# Mutating a minibinder against FabZ

The target is 3-hydroxyacyl-[acyl-carrier-protein] dehydratase FabZ from Planctomycetaceae.

Target sequence: MDQEQIKECIPHRDPFLWIDEVLELSENNIHATTYINPDLPVFQGHYPDFPIMPGVLQIEMALQAGAILISRKHALEADKVPVATRINNVKFKHMVRPGDTANVYVEVTERLKDTFYMTGKIVVDGQTCTRLDFAATATDSPG

Starting binder sequence: SNEEEQYELALQLLILYRAMGRLMASGGSKKDARAVRKQARKILKRFPDNPDVVKYLTALLKAIDNGDFEQAYLELMMLIAAVGQ

Structure prediction before any mutation:
Amino acid sequence: MDQEQIKECIPHRDPFLWIDEVLELSENNIHATTYINPDLPVFQGHYPDFPIMPGVLQIEMALQAGAILISRKHALEADKVPVATRINNVKFKHMVRPGDTANVYVEVTERLKDTFYMTGKIVVDGQTCTRLDFAATATDSPG
Amino acid sequence: SNEEEQYELALQLLILYRAMGRLMASGGSKKDARAVRKQARKILKRFPDNPDVVKYLTALLKAIDNGDFEQAYLELMMLIAAVGQ
């Protein structure tokens, strides 16, 4: 799944679109990738010797991967979109740095009506850098 | 604790980040601009002693008022970088 297909699943657009490619997509699992471009504006405002990808944006990567999975594999009622409603158990184990390729894995662990419970992780070079639990609820599209 | 406060700030910044995304996607609609200002003011009220929050969100609000949404986005990126992890 390339970026054109990803844009059919979620409304996010540059500079807010974080998912470059979906490598695997099944009923309850997604594996997506994003390149951590050293030229991103967030690295201009950070003047340590070692710029790192902020945890907030890593969380956003997982949320977007989850939204793609739900949109493609879990039928929603017309005009409903998944909106994150809960984020918890966030653990930052290793840094994600400019130049890394982040592997984003999300699994749907349970669905209760319009609410999807998920786990997510960011993996770089075989190491889990970040993991979280989160939920998304299908809500009416703005209109 | 500081860890709990930083975690709460990160989540509030994520909410602001997503509101900013909607604002720029809508081409600057009044509804979405109001949502961004409301969330930015909420964060300012909750974290009034954080110098990075005050600096960057004050600049963000000024940029929104001037219709300069790219500048507002940059101010948000500077704050996100300053909060770090």

All structures and binding outcomes here come from computation, not from measurement.

## Tyr7 to Glu, Met20 to Tyr

Q: The binder's Tyr7 hydrogen-bonds to the backbone of target Ile87 and lies against target Val90, while its Met20 rests on target Phe16. What happens when they become Glu and Tyr?

A: The change is computed to be strongly favorable, and this variant becomes the running best. Glu7 holds no steady contact, Tyr20 only grazes Phe16, and binder Leu74 leaves target Pro41. These losses do not explain the gain.

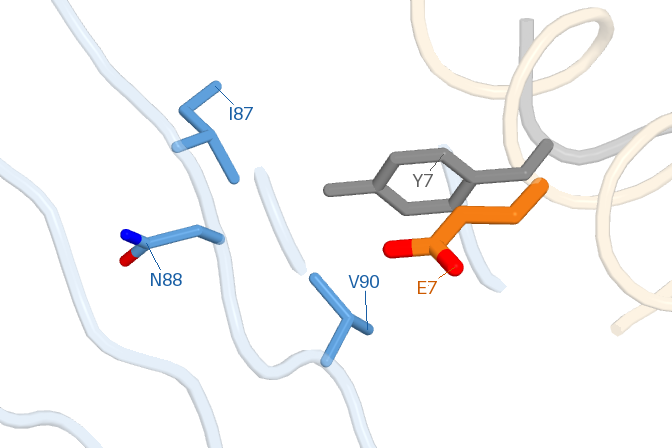
Tyr7 to Glu near target Ile87, Asn88 and Val90, with the old side chain gray, the new one orange and target residues blue. Throughout, dashed lines are the polar contacts of just the one model drawn; only those that persist from model to model count as bonds in the text.

## Tyr56 to Ala, Ala81 to Leu

Q: Binder Tyr56 brushes target Tyr47, and binder Ala81 sits against target Val42. How do Ala56 and Leu81 fare?

A: Together they are computed to be very unfavorable. Ala56 has no lasting contact, while Leu81 reaches target Val42, Tyr47, Phe50 and Pro54. The binder shifts, loosening other helix 4 contacts, so leucine may be too bulky here.

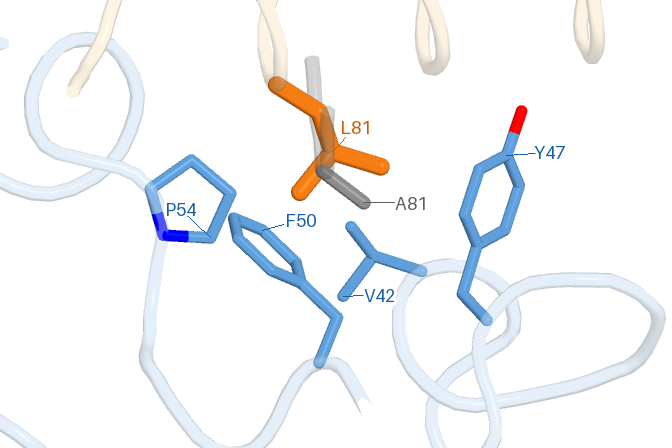
Ala81 to Leu among target Val42, Tyr47, Phe50 and Pro54.

## Tyr17 to Leu, Met24 to Val

Q: Binder Tyr17 contacts target Phe16, Leu57 and Glu60 and hydrogen-bonds to target Trp18; binder Met24 also meets Phe16. What do Leu17 and Val24 do?

A: Their effect is computed to be highly unfavorable. Val24 still reaches Phe16, but Leu17 keeps only Phe16 and Glu60. Losing Leu57 and the hydrogen bond is a likely cost.

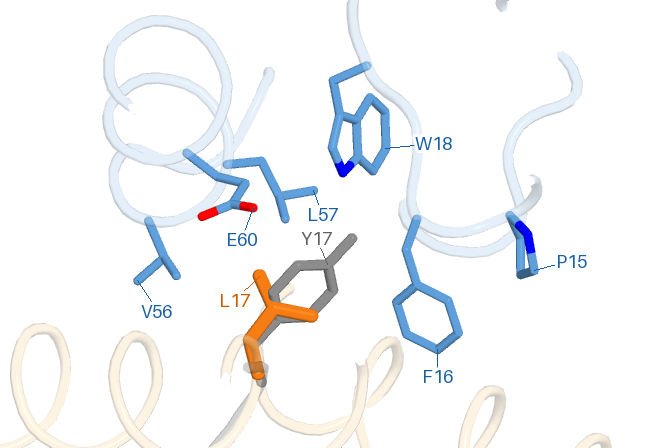
Tyr17 to Leu beside target Phe16, Trp18, Leu57 and Glu60.

## Ile80 to Trp, Gln85 to Trp

Q: Binder Ile80 nestles against target Pro54, Val56 and Leu57, and binder Gln85 against target Ile52 and Phe92. What if both become Trp?

A: The pair is computed to be strongly unfavorable, and the binder has no reliable placement. Either large ring could crowd the interface.

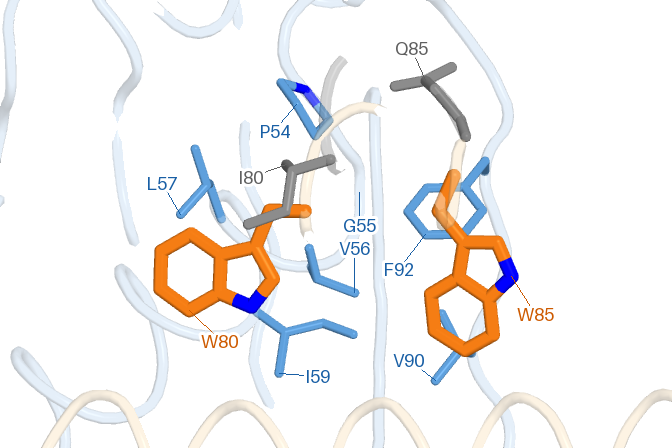
Ile80 to Trp and Gln85 to Trp near target Pro54, Val56, Leu57 and Phe92.

## Ala10 to Asp, Leu14 to Lys

Q: Binder Ala10 skims target Val56, and binder Leu14 leans on target Val56 and Ile59. How do Asp10 and Lys14 compare?

A: They are computed to be very unfavorable, leaving the binding arrangement uncertain. Charges against this nonpolar patch would probably shed water with little compensation.

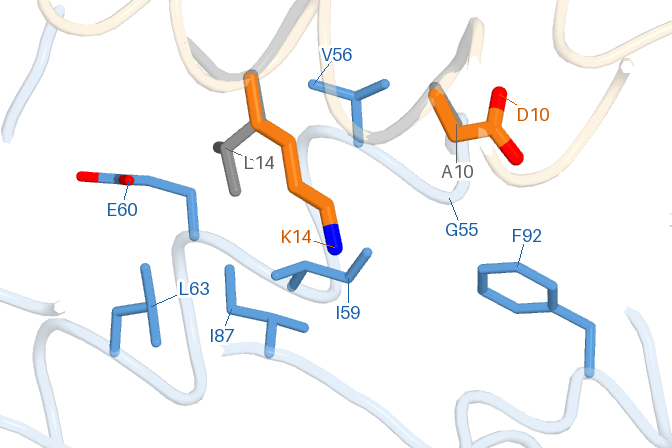
Ala10 to Asp and Leu14 to Lys, overlaid on the earlier pose near target Val56 and Ile59.

## Met24 to Ser, Ala82 to Arg

Q: Binder Met24 touches target Phe16, and binder Ala82 touches target Tyr47. What follows from Ser24 and Arg82?

A: The result is computed to be roughly neutral, so the running best stands. Both keep their partners, while binder Leu74 gains target Pro41 and binder Leu11 loses target Ile87. The positions may be tolerant, or the effects may cancel.

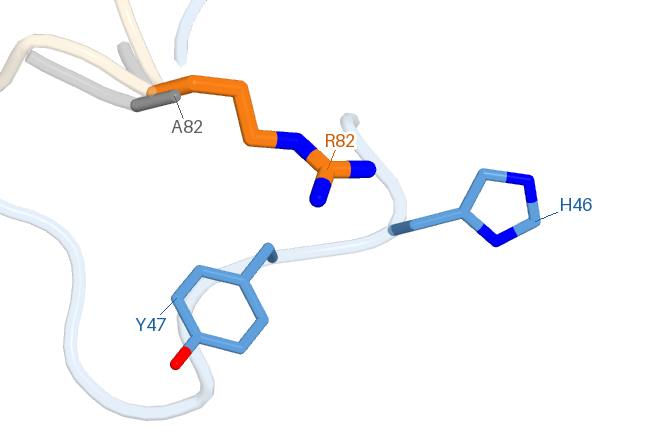
Ala82 to Arg beside target His46 and Tyr47.

## Leu11 to Gln, Gln85 to Arg

Q: Binder Leu11 lies on target Ile87, and binder Gln85 on target Ile52 and Phe92. What about Gln11 and Arg85?

A: This variant is computed to be highly unfavorable, with no trustworthy binding position. Both mutations increase polarity against hydrophobic partners, and either could be responsible.

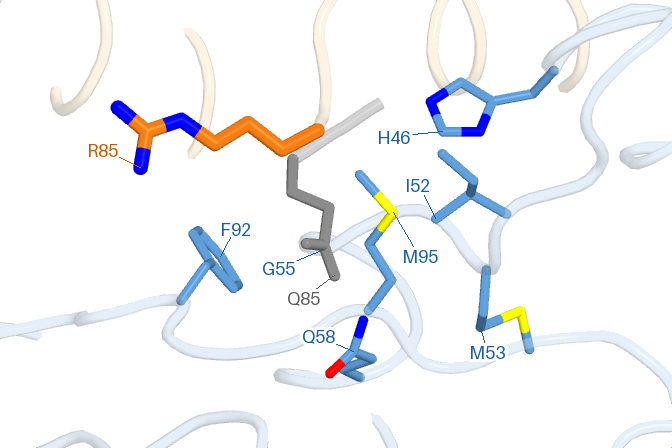
Gln85 to Arg near target Ile52, Gln58 and Phe92.

## Leu13 to Lys

Q: Binder Leu13 makes only glancing contact with target Val56. What does Lys do there?

A: This single mutation is computed to be strongly unfavorable. Lys13 also just grazes Val56, but the binder moves. Its Glu3 gains a salt bridge to target Lys91, while its Gly84 loses a backbone hydrogen bond to target Gly55. Leucine may help support the binder's own helical arrangement.

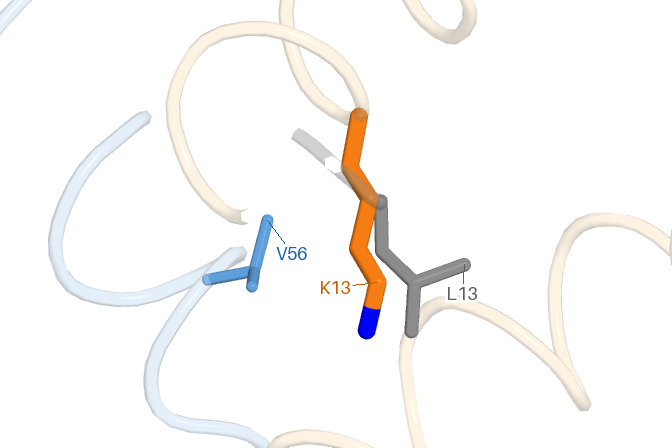
Leu13 to Lys beside target Val56.

## Leu14 to Tyr, Tyr73 to Trp

Q: Binder Leu14 meets target Val56 and Ile59, and binder Tyr73 covers target Pro15 and Phe16. How do Tyr14 and Trp73 perform?

A: The combination is computed to be very unfavorable, and no dependable complex emerges. One or both larger side chains may not fit.

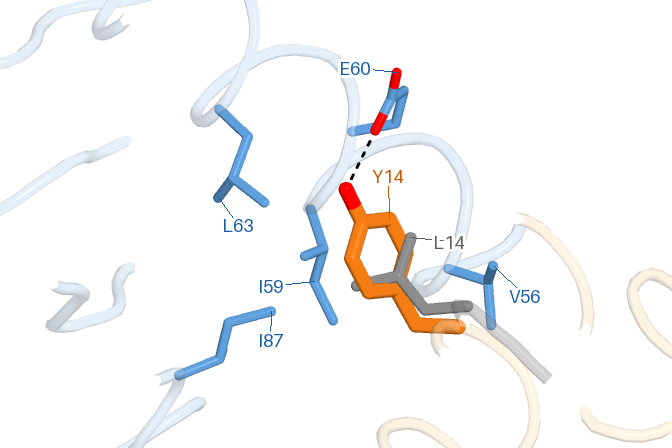
Leu14 to Tyr near target Val56, Ile59 and Glu60.

## Tyr17 to Arg, Tyr20 to Val

Q: Binder Tyr17 spans target Phe16, Trp18, Leu57 and Glu60, while binder Tyr20 brushes Phe16. What happens with Arg17 and Val20?

A: The outcome is computed to be highly unfavorable, and the binder's position is unresolved. Arginine could in principle pair with Glu60, but probably replaces the ring poorly among nonpolar neighbors. Val20 may contribute too.

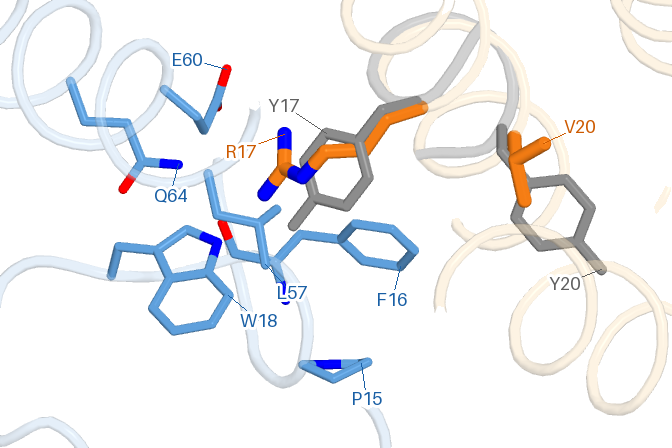
Tyr17 to Arg and Tyr20 to Val, overlaid on the earlier pose near target Phe16, Trp18, Leu57 and Glu60.

## Leu11 to Phe, Ala82 to Thr

Q: Binder Leu11 contacts target Ile87, and binder Ala82 contacts target Tyr47. What comes of Phe11 and Thr82?

A: Jointly they are computed to be strongly unfavorable. Phe11 adds target Ala84 and Thr85, and Thr82 switches to target His46. Meanwhile binder Tyr73 loses target Pro15 and binder Gln85 loses target Phe92, so the new contacts may displace more useful ones.

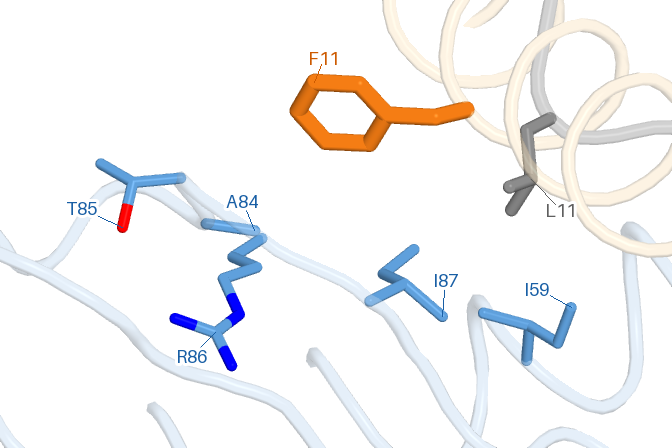
Leu11 to Phe near target Ala84, Thr85 and Ile87.

## Asp52 to Arg, Ala81 to Leu

Q: Binder Asp52 hydrogen-bonds to target Tyr47, and binder Ala81 rests on target Val42. How does Arg52 with Leu81 fare?

A: This pairing is computed to be very unfavorable. Arg52 has no stable contact, while Leu81 touches target Val42, Tyr47 and Pro54 and forms a backbone hydrogen bond with Tyr47. Crowding by leucine would fit both Leu81 variants, but each also removes another contact with Tyr47.

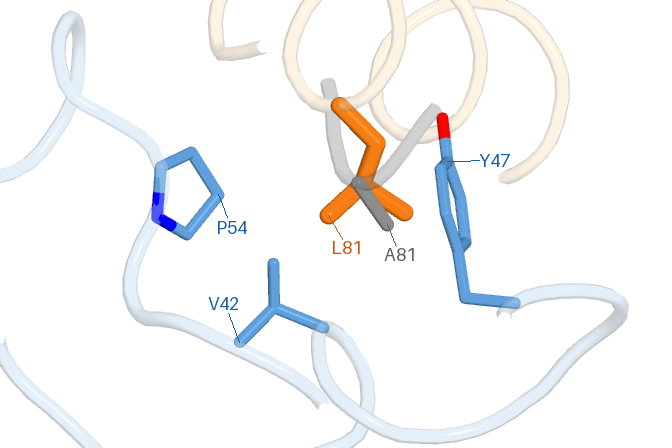
Ala81 to Leu beside target Val42, Tyr47 and Pro54.

## Met78 to His

Q: Binder Met78 lies against target Gly45. What does His do in its place?

A: The mutation is computed to be favorable, and the variant becomes the running best. His78 only skims target Tyr47. A more polar residue may suit this edge of the interface, though the contacts offer no clear explanation.

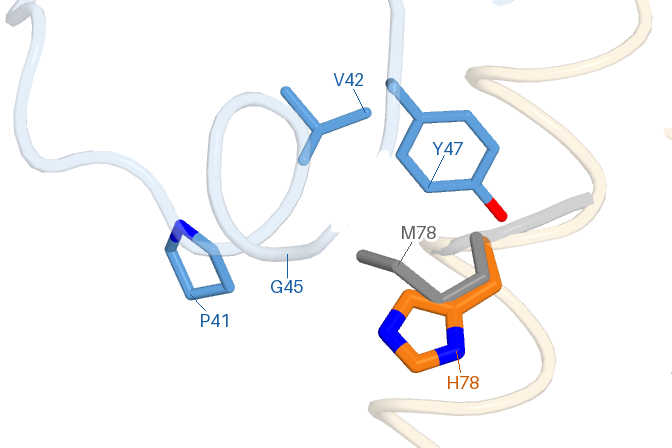
Met78 to His near target Pro41, Val42, Gly45 and Tyr47.

## Tyr17 to Val

Q: Binder Tyr17 hydrogen-bonds to target Trp18 and presses on target Phe16, Leu57 and Glu60. What if it alone becomes Val?

A: That is computed to be highly unfavorable. Val17 retains only Phe16, and binder Leu11, Leu14 and Gln85 each lose a contact. With the Leu17 and Arg17 variants, this suggests the site needs tyrosine's ring, its hydroxyl or both.

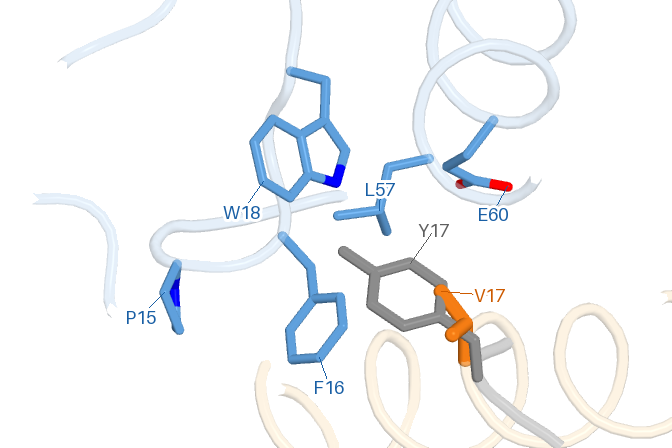
Tyr17 to Val near target Phe16, Trp18, Leu57 and Glu60.

## Leu14 to Lys, Tyr73 to Arg

Q: Binder Leu14 now touches target Val56, Ile59 and Glu60, and binder Tyr73 touches target Pro15, Phe16 and Pro41. How do Lys14 and Arg73 compare?

A: They are computed to be strongly unfavorable, with no credible docking arrangement. Despite the nearby Glu60, these largely hydrophobic patches probably accommodate charge poorly.

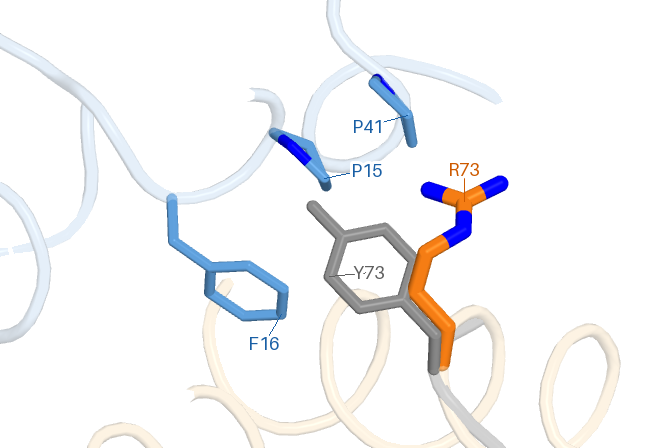
Tyr73 to Arg, overlaid on the earlier pose near target Pro15, Phe16 and Pro41.

## Glu7 to Met, Tyr20 to Met

Q: Binder Glu7 grazes target Val90, and binder Tyr20 now rests on target Phe16. What happens when both become Met?

A: The change is computed to be favorable and is carried forward as the running best. Met7 settles against target Val90 and Phe92, and the restored Met20 keeps Phe16. Flexible, nonpolar methionine plausibly suits the Val90 patch, although neither mutation is tested alone.

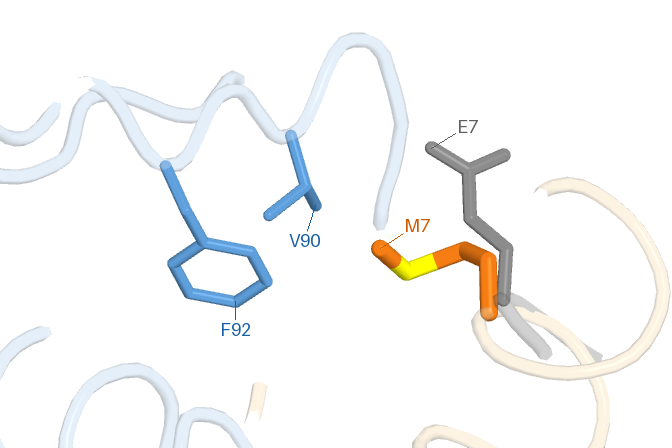
Glu7 to Met beside target Val90 and Phe92.

## Tyr73 to His, Ile80 to Tyr

Q: Binder Tyr73 contacts target Pro15, Phe16 and Pro41, and binder Ile80 contacts target Pro54, Val56 and Leu57. What do His73 and Tyr80 bring?

A: Their combined effect is computed to be very unfavorable. His73 loses Pro41, Tyr80 keeps the same partners, and binder Gln85 loses a hydrogen bond to target Gln58. Reduced coverage at 73 or excess bulk at 80 could be the cause.

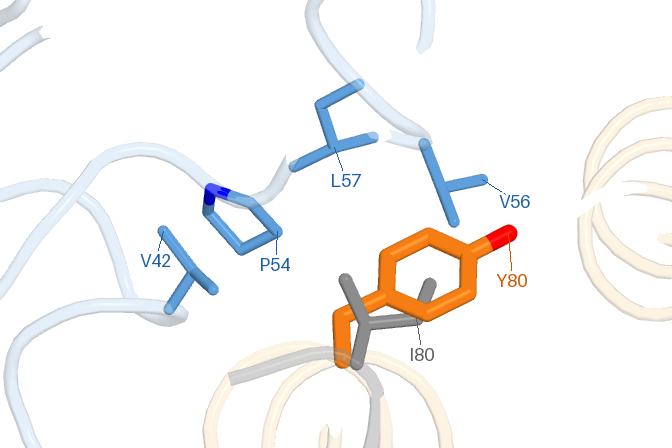
Ile80 to Tyr near target Val42, Pro54, Val56 and Leu57.

## The final design

The overall best differs from the start by Tyr7 to Met and Met78 to His. These changes are computed to be strongly favorable overall, and the interface is predicted with confidence.

Final binder sequence: SNEEEQMELALQLLILYRAMGRLMASGGSKKDARAVRKQARKILKRFPDNPDVVKYLTALLKAIDNGDFEQAYLELMHLIAAVGQ

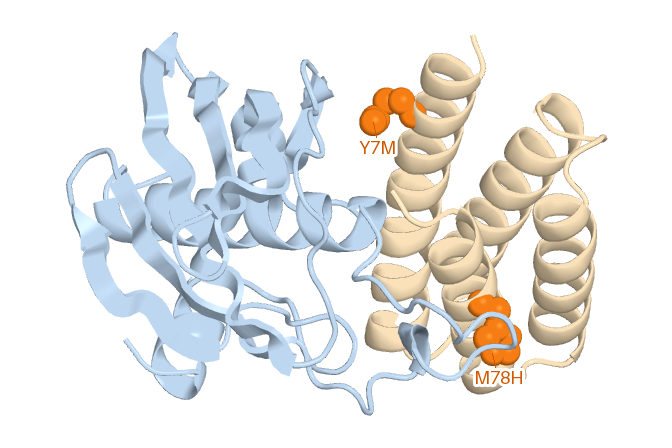
The final complex, with the target pale blue, the binder pale orange and side chains that differ from the start as orange spheres.

## What this target wants

The predictions favor closely fitted, mostly hydrophobic side chains on binder helices 1 and 4. On helix 1, Tyr17 has the clearest support, bridging target Phe16, Leu57 and Glu60 while hydrogen-bonding to target Trp18. Leucines at 11 and 14 cover target Ile87 and Val56, and Met7 meets target Val90 and Phe92. Leu13 matters despite its slight contact. Binder Arg18 forms a salt bridge with target Glu60 but is never varied.

On helix 4, the predictions favor Tyr73 over target Pro15, Phe16 and Pro41, Ile80 against target Pro54, Val56 and Leu57, small Ala81 at target Val42, and His78 at the edge. Just beyond, binder Gln85 hydrogen-bonds to target Gln58. Binder positions 20, 24 and 82 appear more flexible.

The predictions disfavor replacing Tyr17, adding charge at binder positions 10, 13, 14, 73 or 85, and adding bulk at 11, 14, 73, 80, 81 or 85, though most of that evidence comes from paired mutations. Extra contacts alone do not make a better predicted binder.